The target is a CBS domain-containing protein from Oxalobacteraceae.

Target sequence: MDKPISTLMSPDVTTVRADDTIEAVGATLRSSGLTFVPVVDAPGDTVLGIISAEDIVRFEGAKRDPASVRAWEICSYKPVEVTADASACDVARLMVERQVHHVVVMDEDSLVGVVSSLDYVKEFIK

Starting minibinder sequence: MKYEDMTAEELFEAYKKAYKEYLRALRRAAKKGEFESFEVVEAENKADEIFKQFVQQYVEENQ

Predicted complex (target, then binder):
Amino acid sequence: MDKPISTLMSPDVTTVRADDTIEAVGATLRSSGLTFVPVVDAPGDTVLGIISAEDIVRFEGAKRDPASVRAWEICSYKPVEVTADASACDVARLMVERQVHHVVVMDEDSLVGVVSSLDYVKEFIK
Amino acid sequence: MKYEDMTAEELFEAYKKAYKEYLRALRRAAKKGEFESFEVVEAENKADEIFKQFVQQYVEENQ
């Protein structure tokens, strides 16, 4: 796969706000079928981090009220970021090397997409 | 050598299954307060192995 990562990513990025409750985040993941979602901060939509299905599962084990906890409280703050022109092959290699299942795609300082390991496999299914 | 014989579609189904099993293991461990249990590590490693095989066989070879 020698094409830009932008060709595999979803350009219509579903995000959640830092102040969204974990109840709302969980509903967004379920309704969209996504395995993770970027968390953005209100001014300028800065990417704070991501919340994954793993994060929701871990939250469930903590027995906290999902209506009283906000996305910024549990998100992973240092997501792996790649540029939109990065090679899809190089990004897949990076995901293997860093042992991550998700990356965020940036164009300069703007969030333009998200990619999961499942997106790569879907590309080859015909 | 089992994964090396799989088509891309078979690896996708195997990866989906392994990832679901990883989330189930994580949920069991979370209920016990044992987020880094051996069961969780093994399940994640299995899913990661399948993805690594897919990358080597279908992503890198199609450069």

All structures and effects on binding described here are computed by a model, not measured.

## Design 1

The first substitutions are L26A+V55A+E60M. In the starting binder, L26 lies against target E54, V57 and R58, V55 touches target A92 and V96, and E60 forms a salt bridge with target R93. With these changes, the complex is predicted to form far less readily, so the start remains the parent sequence. No reliable pose emerges. Trimming hydrophobic side chains and removing a charge pair could each contribute.

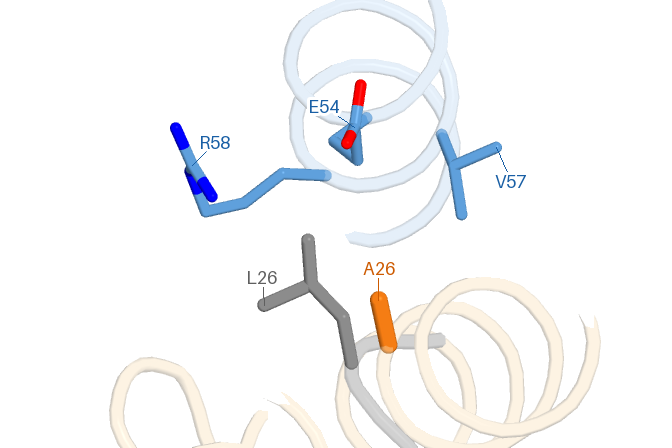
L26A beside target E54, V57 and R58, with the old side chain gray, the new one orange and target residues blue. Dashes in these pictures mark polar contacts in a single prediction; the discussion ignores those that don't recur across predictions.

## Design 2

E44F+F51Y changes binder E44, which touches target H101, and F51, which sits against target V96, S117 and Y120. Under this pair, predicted affinity moves sharply downward. The model cannot place the binder with confidence, so the cost could come from the new ring at 44, a buried hydroxyl at 51, or both.

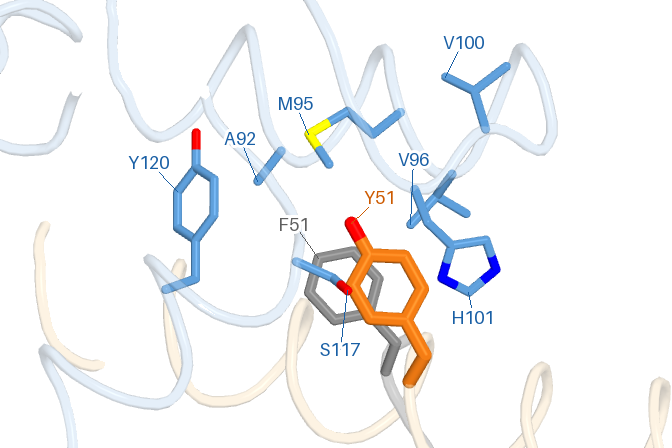
F51Y among target A92, M95, V96, V100, H101, S117 and Y120.

## Design 3

In A30H+F51Y+V55I, the old A30 only grazes target V57 and G61, while binder F51 and V55 share the patch around target V96. This variant is predicted to bind much less tightly than the parent sequence. Its pose is uncertain. Every substitution adds bulk, making crowding plausible, but F51Y has not been separated from its companions.

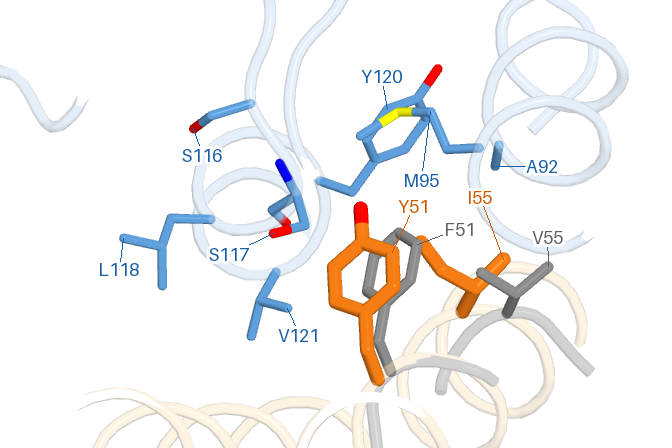
F51Y+V55I laid onto the earlier design's pose, near target A92, M95, S117 and Y120.

## Design 4

L23H replaces a binder leucine resting on target E54. Placed in the parent sequence, it shifts predicted binding unfavorably. There is no dependable pose to inspect, but a rigid, polar ring may fit against the glutamate's carbon chain less well than leucine does.

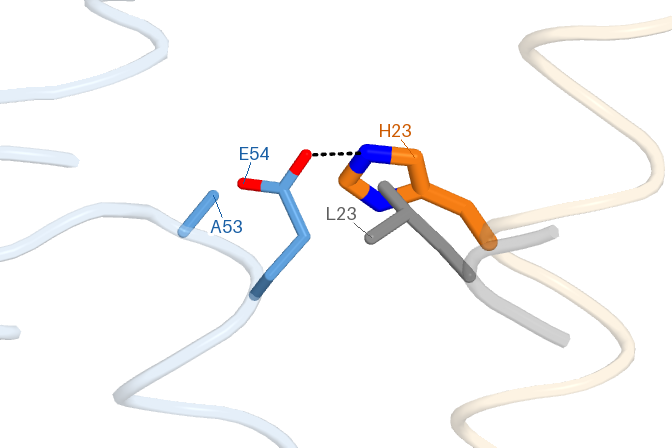
L23H next to target A53 and E54.

## Design 5

E13K+G33F alters a position in the binder's first helix and one in its loop, neither in steady contact with the target. The variant behaves in the model as a greatly improved binder and becomes the parent sequence.

F33 now lies against target G61 and K63, while K13 still makes no lasting contact. Elsewhere, binder E9 reaches target F124, binder F12 trades target K122 and I125 for Y120 and F124, and binder F54 leaves target V121. The ring at 33 probably gives the loop a foothold, though the charge reversal at 13 may also matter.

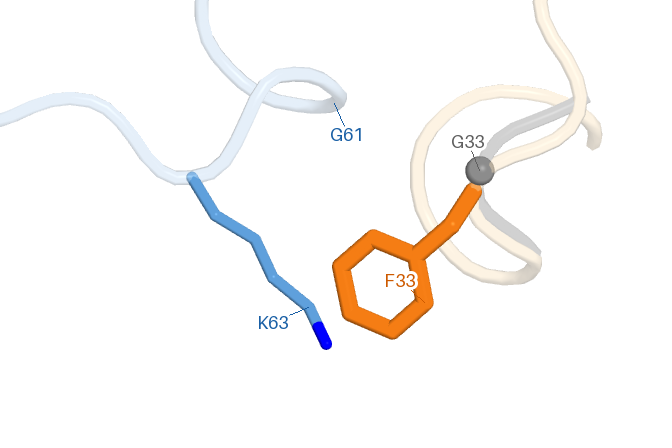
G33F by target G61 and K63, with the old binder laid onto the new pose.

## Design 6

Next comes F12Y+F33I+V59I. Binder F12 touches target L118, Y120, V121 and F124, F33 touches target G61 and K63, and V59 touches target C89 and R93. If the binder takes these substitutions, its complex is expected to form far less readily.

I33 loses the loop contacts, Y12 shifts to target V121, K122 and I125, and I59 keeps the same partners. Isoleucine may lack the reach needed at 33, and a hydroxyl may suit the hydrophobic patch at 12 poorly.

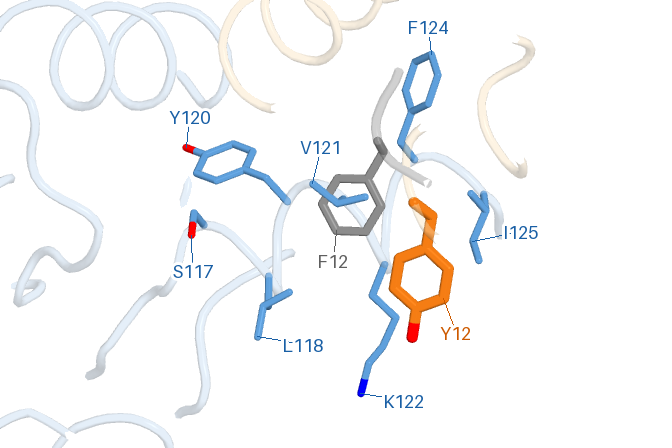
F12Y with target S117, L118, Y120, V121, K122, F124 and I125.

## Design 7

E36S+V55F replaces binder E36, which brushes target R58, and V55, which nestles against target A92, R93 and V96. Computed affinity drops steeply, and no trustworthy pose remains. Phenylalanine may be too large for the valine's site, although losing an acid near target R58 could hurt too.

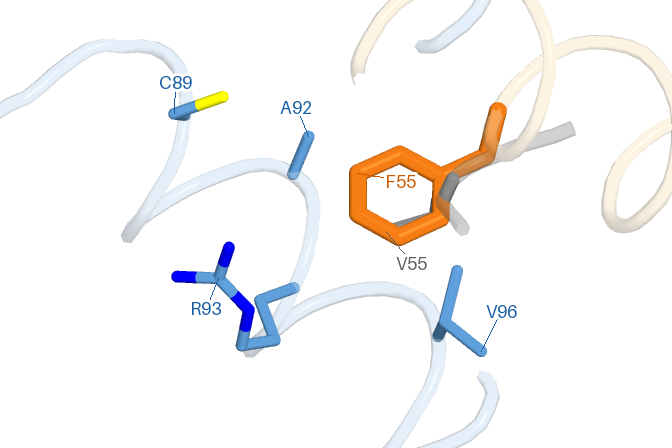
V55F facing target C89, A92, R93 and V96.

## Design 8

E9D+F12Q+D48N affects binder E9 on target F124, F12 on the surrounding hydrophobic patch, and D48, which hydrogen bonds to target H101. The variant is modelled as binding less tightly than the parent sequence.

D9 has no stable contact, Q12 touches only target V121 and I125, and N48 loses the hydrogen bond. Binder E44 picks up a bond to target H101 but also sits near the like-charged target E54. Reduced hydrophobic coverage is one likely cost.

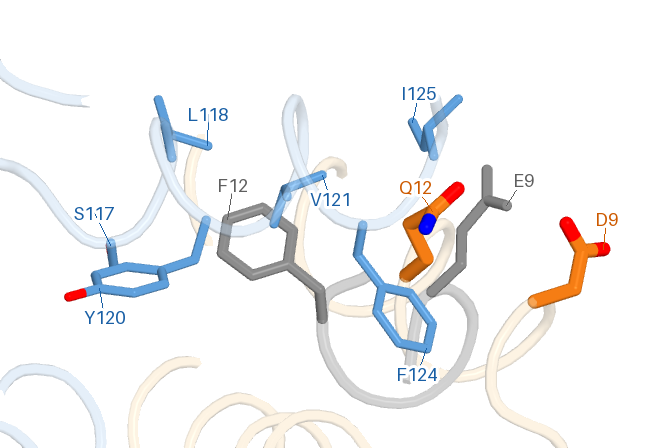
F12Q+E9D near target S117, L118, Y120, V121, F124 and I125.

## Design 9

A8R+V55A changes binder A8, against target F124, and V55, against target A92, R93 and V96. In the parent sequence, the pair shifts predicted binding very unfavorably. The binder's placement is unresolved. Arginine may crowd a site suited to something smaller, while alanine may leave a gap at 55.

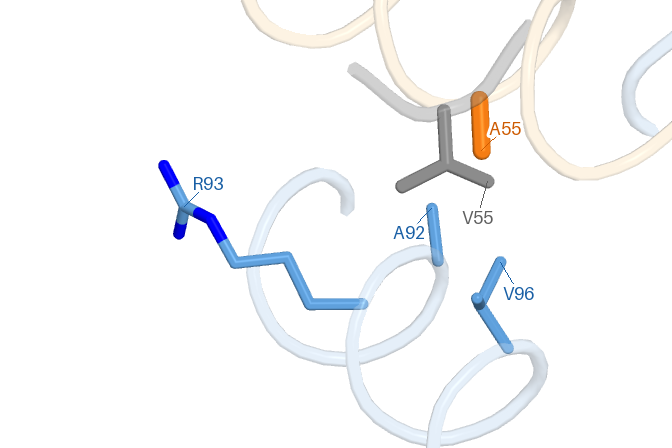
V55A opposite target A92, R93 and V96.

## Design 10

R27K swaps a binder arginine that leans on target V57. The variant behaves in the model as roughly equivalent to the parent sequence, which keeps R27. Lysine only skims V57, suggesting that this contact can loosen at little cost when the side chain stays long and positive.

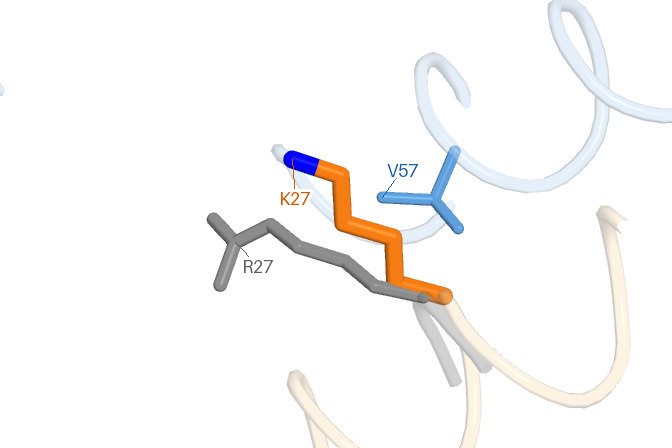
R27K beside target V57.

## Design 11

In A8I+F33H+N62V, the old A8 touches target F124, F33 touches target G61 and K63, and N62 shares a backbone hydrogen bond with target M1. With these substitutions, the complex is predicted to form less readily.

Yet I8 still touches target F124, H33 bonds to the backbone of target G61 and rests on K63, and V62 keeps its backbone bond while contacting target M1, D2 and C89. Binder Y58 does lose a hydrogen bond to target E123, but the contacts do not clearly explain the decline.

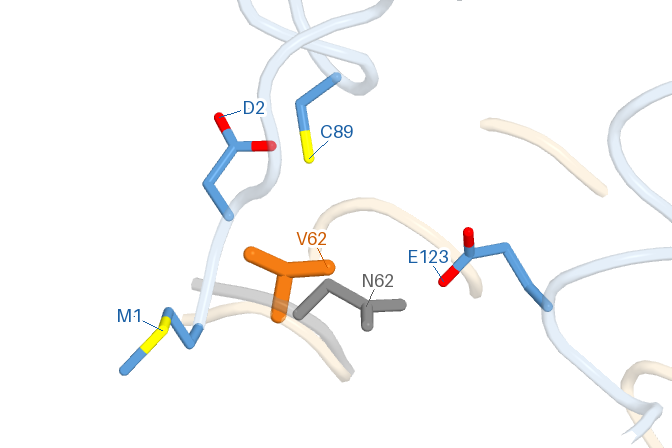
N62V with target M1, D2, C89 and E123.

## Design 12

E9D alone shortens the binder glutamate that touches target F124. Under this substitution, predicted affinity moves far downward.

D9 merely grazes target I125, and binder F12 slips off target L118, Y120 and F124 toward I125. Since the charge is unchanged, side-chain length or aspartate's poorer helix propensity probably matters. The contacts leave unexplained why design 8, which includes E9D, suffers less.

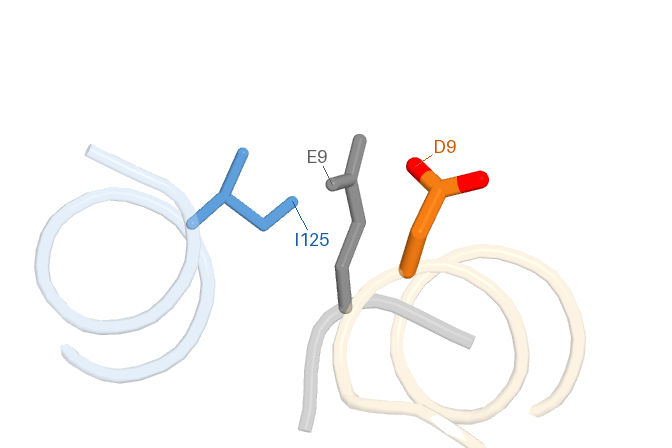
E9D near target I125, with the old binder laid onto the new pose.

## Design 13

R27I+F33H replaces binder R27, on target V57, and F33, on target G61 and K63. This variant is expected to bind far less tightly than the parent sequence.

Neither new residue holds a contact. Farther away, binder E9 loses target F124, and binder F12 loses target L118 and Y120. The H33 hydrogen bond from design 11 is absent, so histidine seems an unreliable stand-in for phenylalanine, though R27I may share the blame.

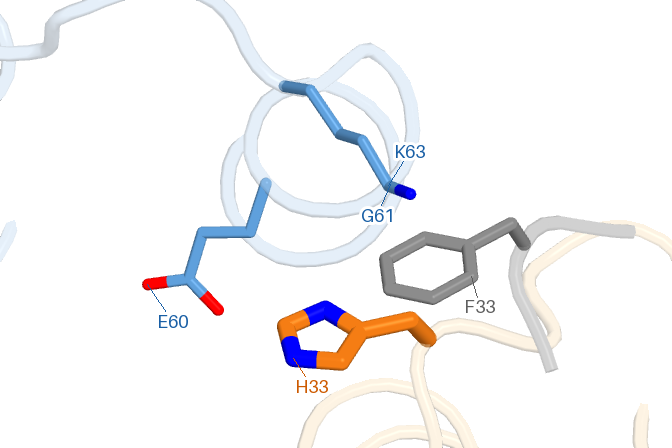
F33H alongside target E60, G61 and K63.

## Design 14

E44F now appears alone, at a binder position that only lightly touches target R58 and H101. Placed in the parent sequence, it causes a large unfavorable shift in computed binding, with no convincing pose. The acid may complement target R58, or the ring may not fit this polar spot. Either could also help explain design 2.

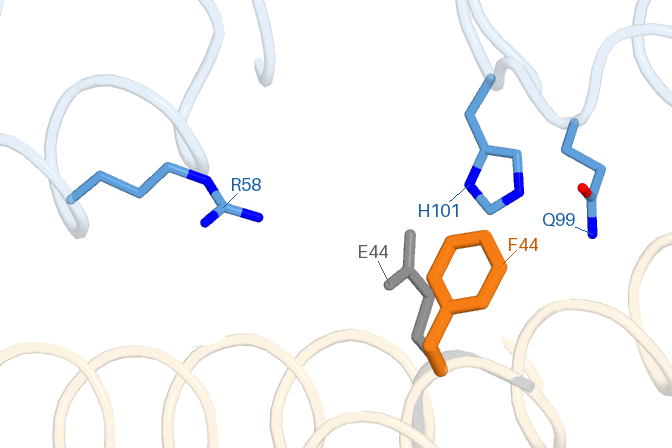
E44F near target R58, Q99 and H101.

## Design 15

F35P replaces a binder loop residue that currently rests on target G61 and A62. The variant behaves as an improved binder in the prediction and becomes the parent sequence.

P35 itself hardly touches target R58, but binder Y22 gains a hydrogen bond to that arginine. Proline restricts the backbone, so the benefit may come from loop shape more than direct contact.

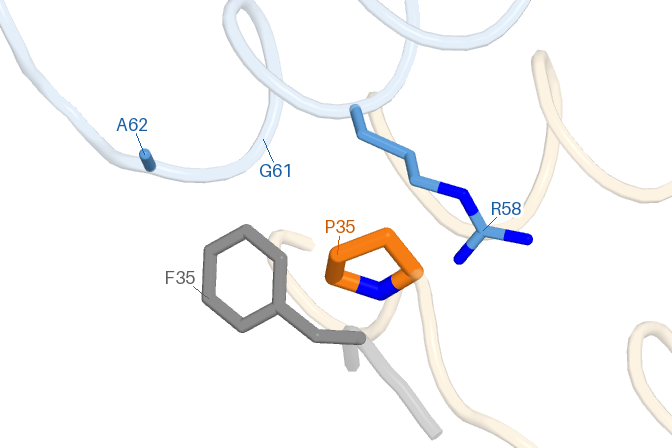
F35P with target R58, G61 and A62.

## Design 16

K16G removes a side chain in the binder's first helix that makes only glancing contact with target L118. After this substitution, the complex is predicted to form much less readily.

G16 has no persistent contact, binder F12 loses target F124, and binder Y22 and Y58 lose their hydrogen bonds to target R58 and E123, respectively. Such scattered changes suggest that glycine destabilizes the helix supporting the interface.

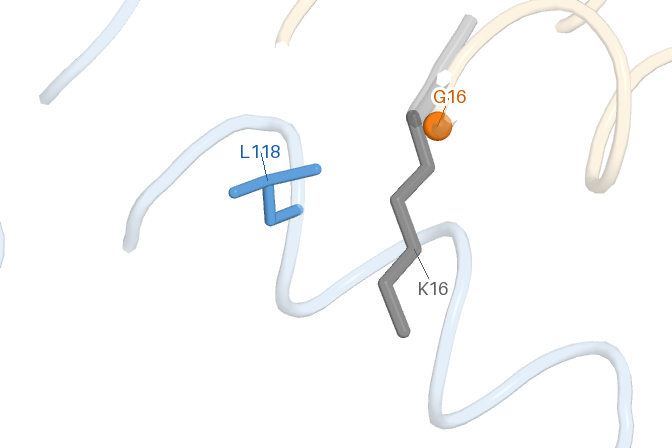
K16G next to target L118.

## Design 17

In E9Q+Y22H+L23M, the old E9 touches target F124, Y22 hydrogen bonds to target E54 and R58, and L23 rests on target E54. Under these substitutions, predicted affinity moves upward, and all are kept.

Q9 retains target F124, consistent with length mattering more than charge there. H22 keeps the bond to target E54 but not R58, and flexible M23 reaches target A53 as well as E54. Binder P35 gains target G61, while binder Y19 loses its bond to target E54. A closer fit around that glutamate may help, but no single substitution can be credited.

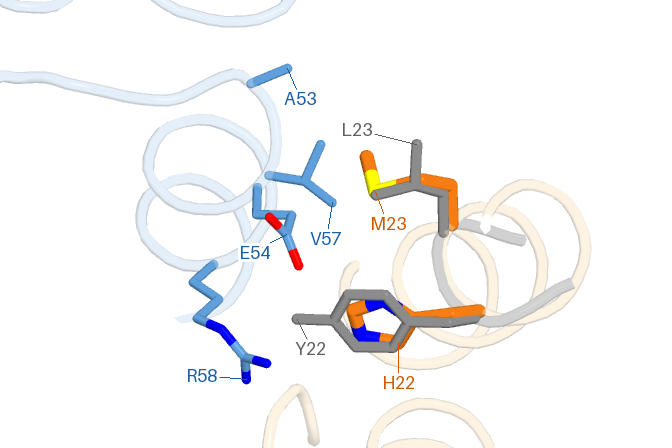
Y22H+L23M against target A53, E54, V57 and R58.

## What the target wants

The best design overall is design 17, which carries E9Q+E13K+Y22H+L23M+G33F+F35P. It has a confidently modelled interface and is predicted to bind far better than the start.

Final sequence: MKYEDMTAQELFKAYKKAYKEHMRALRRAAKKFEPESFEVVEAENKADEIFKQFVQQYVEENQ

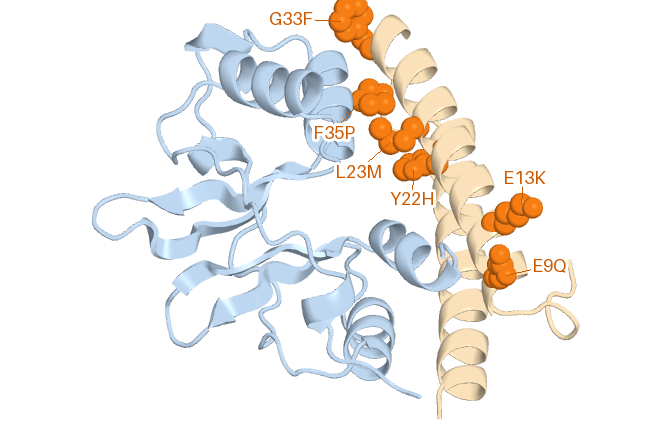
The whole final complex, with the target pale blue, the binder pale orange and side chains that differ from the start as orange spheres.

The predictions favor hydrophobic coverage of target L118, Y120, V121 and F124, supplied by binder F12 with help from A8, Y15, Y19 and F54. Binder position 9 suits glutamine or glutamate, which can reach target F124. Around target A92 and V96, the favored binder residues are F51 and V55. Every design changing either fares far worse, although always with other substitutions present.

Along target A53 to K63, the model favors a hydrogen-bonding residue at binder position 22, nonpolar side chains such as M23 and L26, and a loop carrying F33 and P35. Polar contacts complete the interface: binder E36 and E44 pair with target R58, and binder Y15, D48 and Y58 hydrogen bond to target S117, H101 and E123, respectively.

The clearest things to avoid in the binder, each predicted to hurt on its own, are aspartate at 9, glycine at 16, histidine at 23 and phenylalanine at 44. As positions 16 and 44 show, a residue that makes little contact is not necessarily free to change.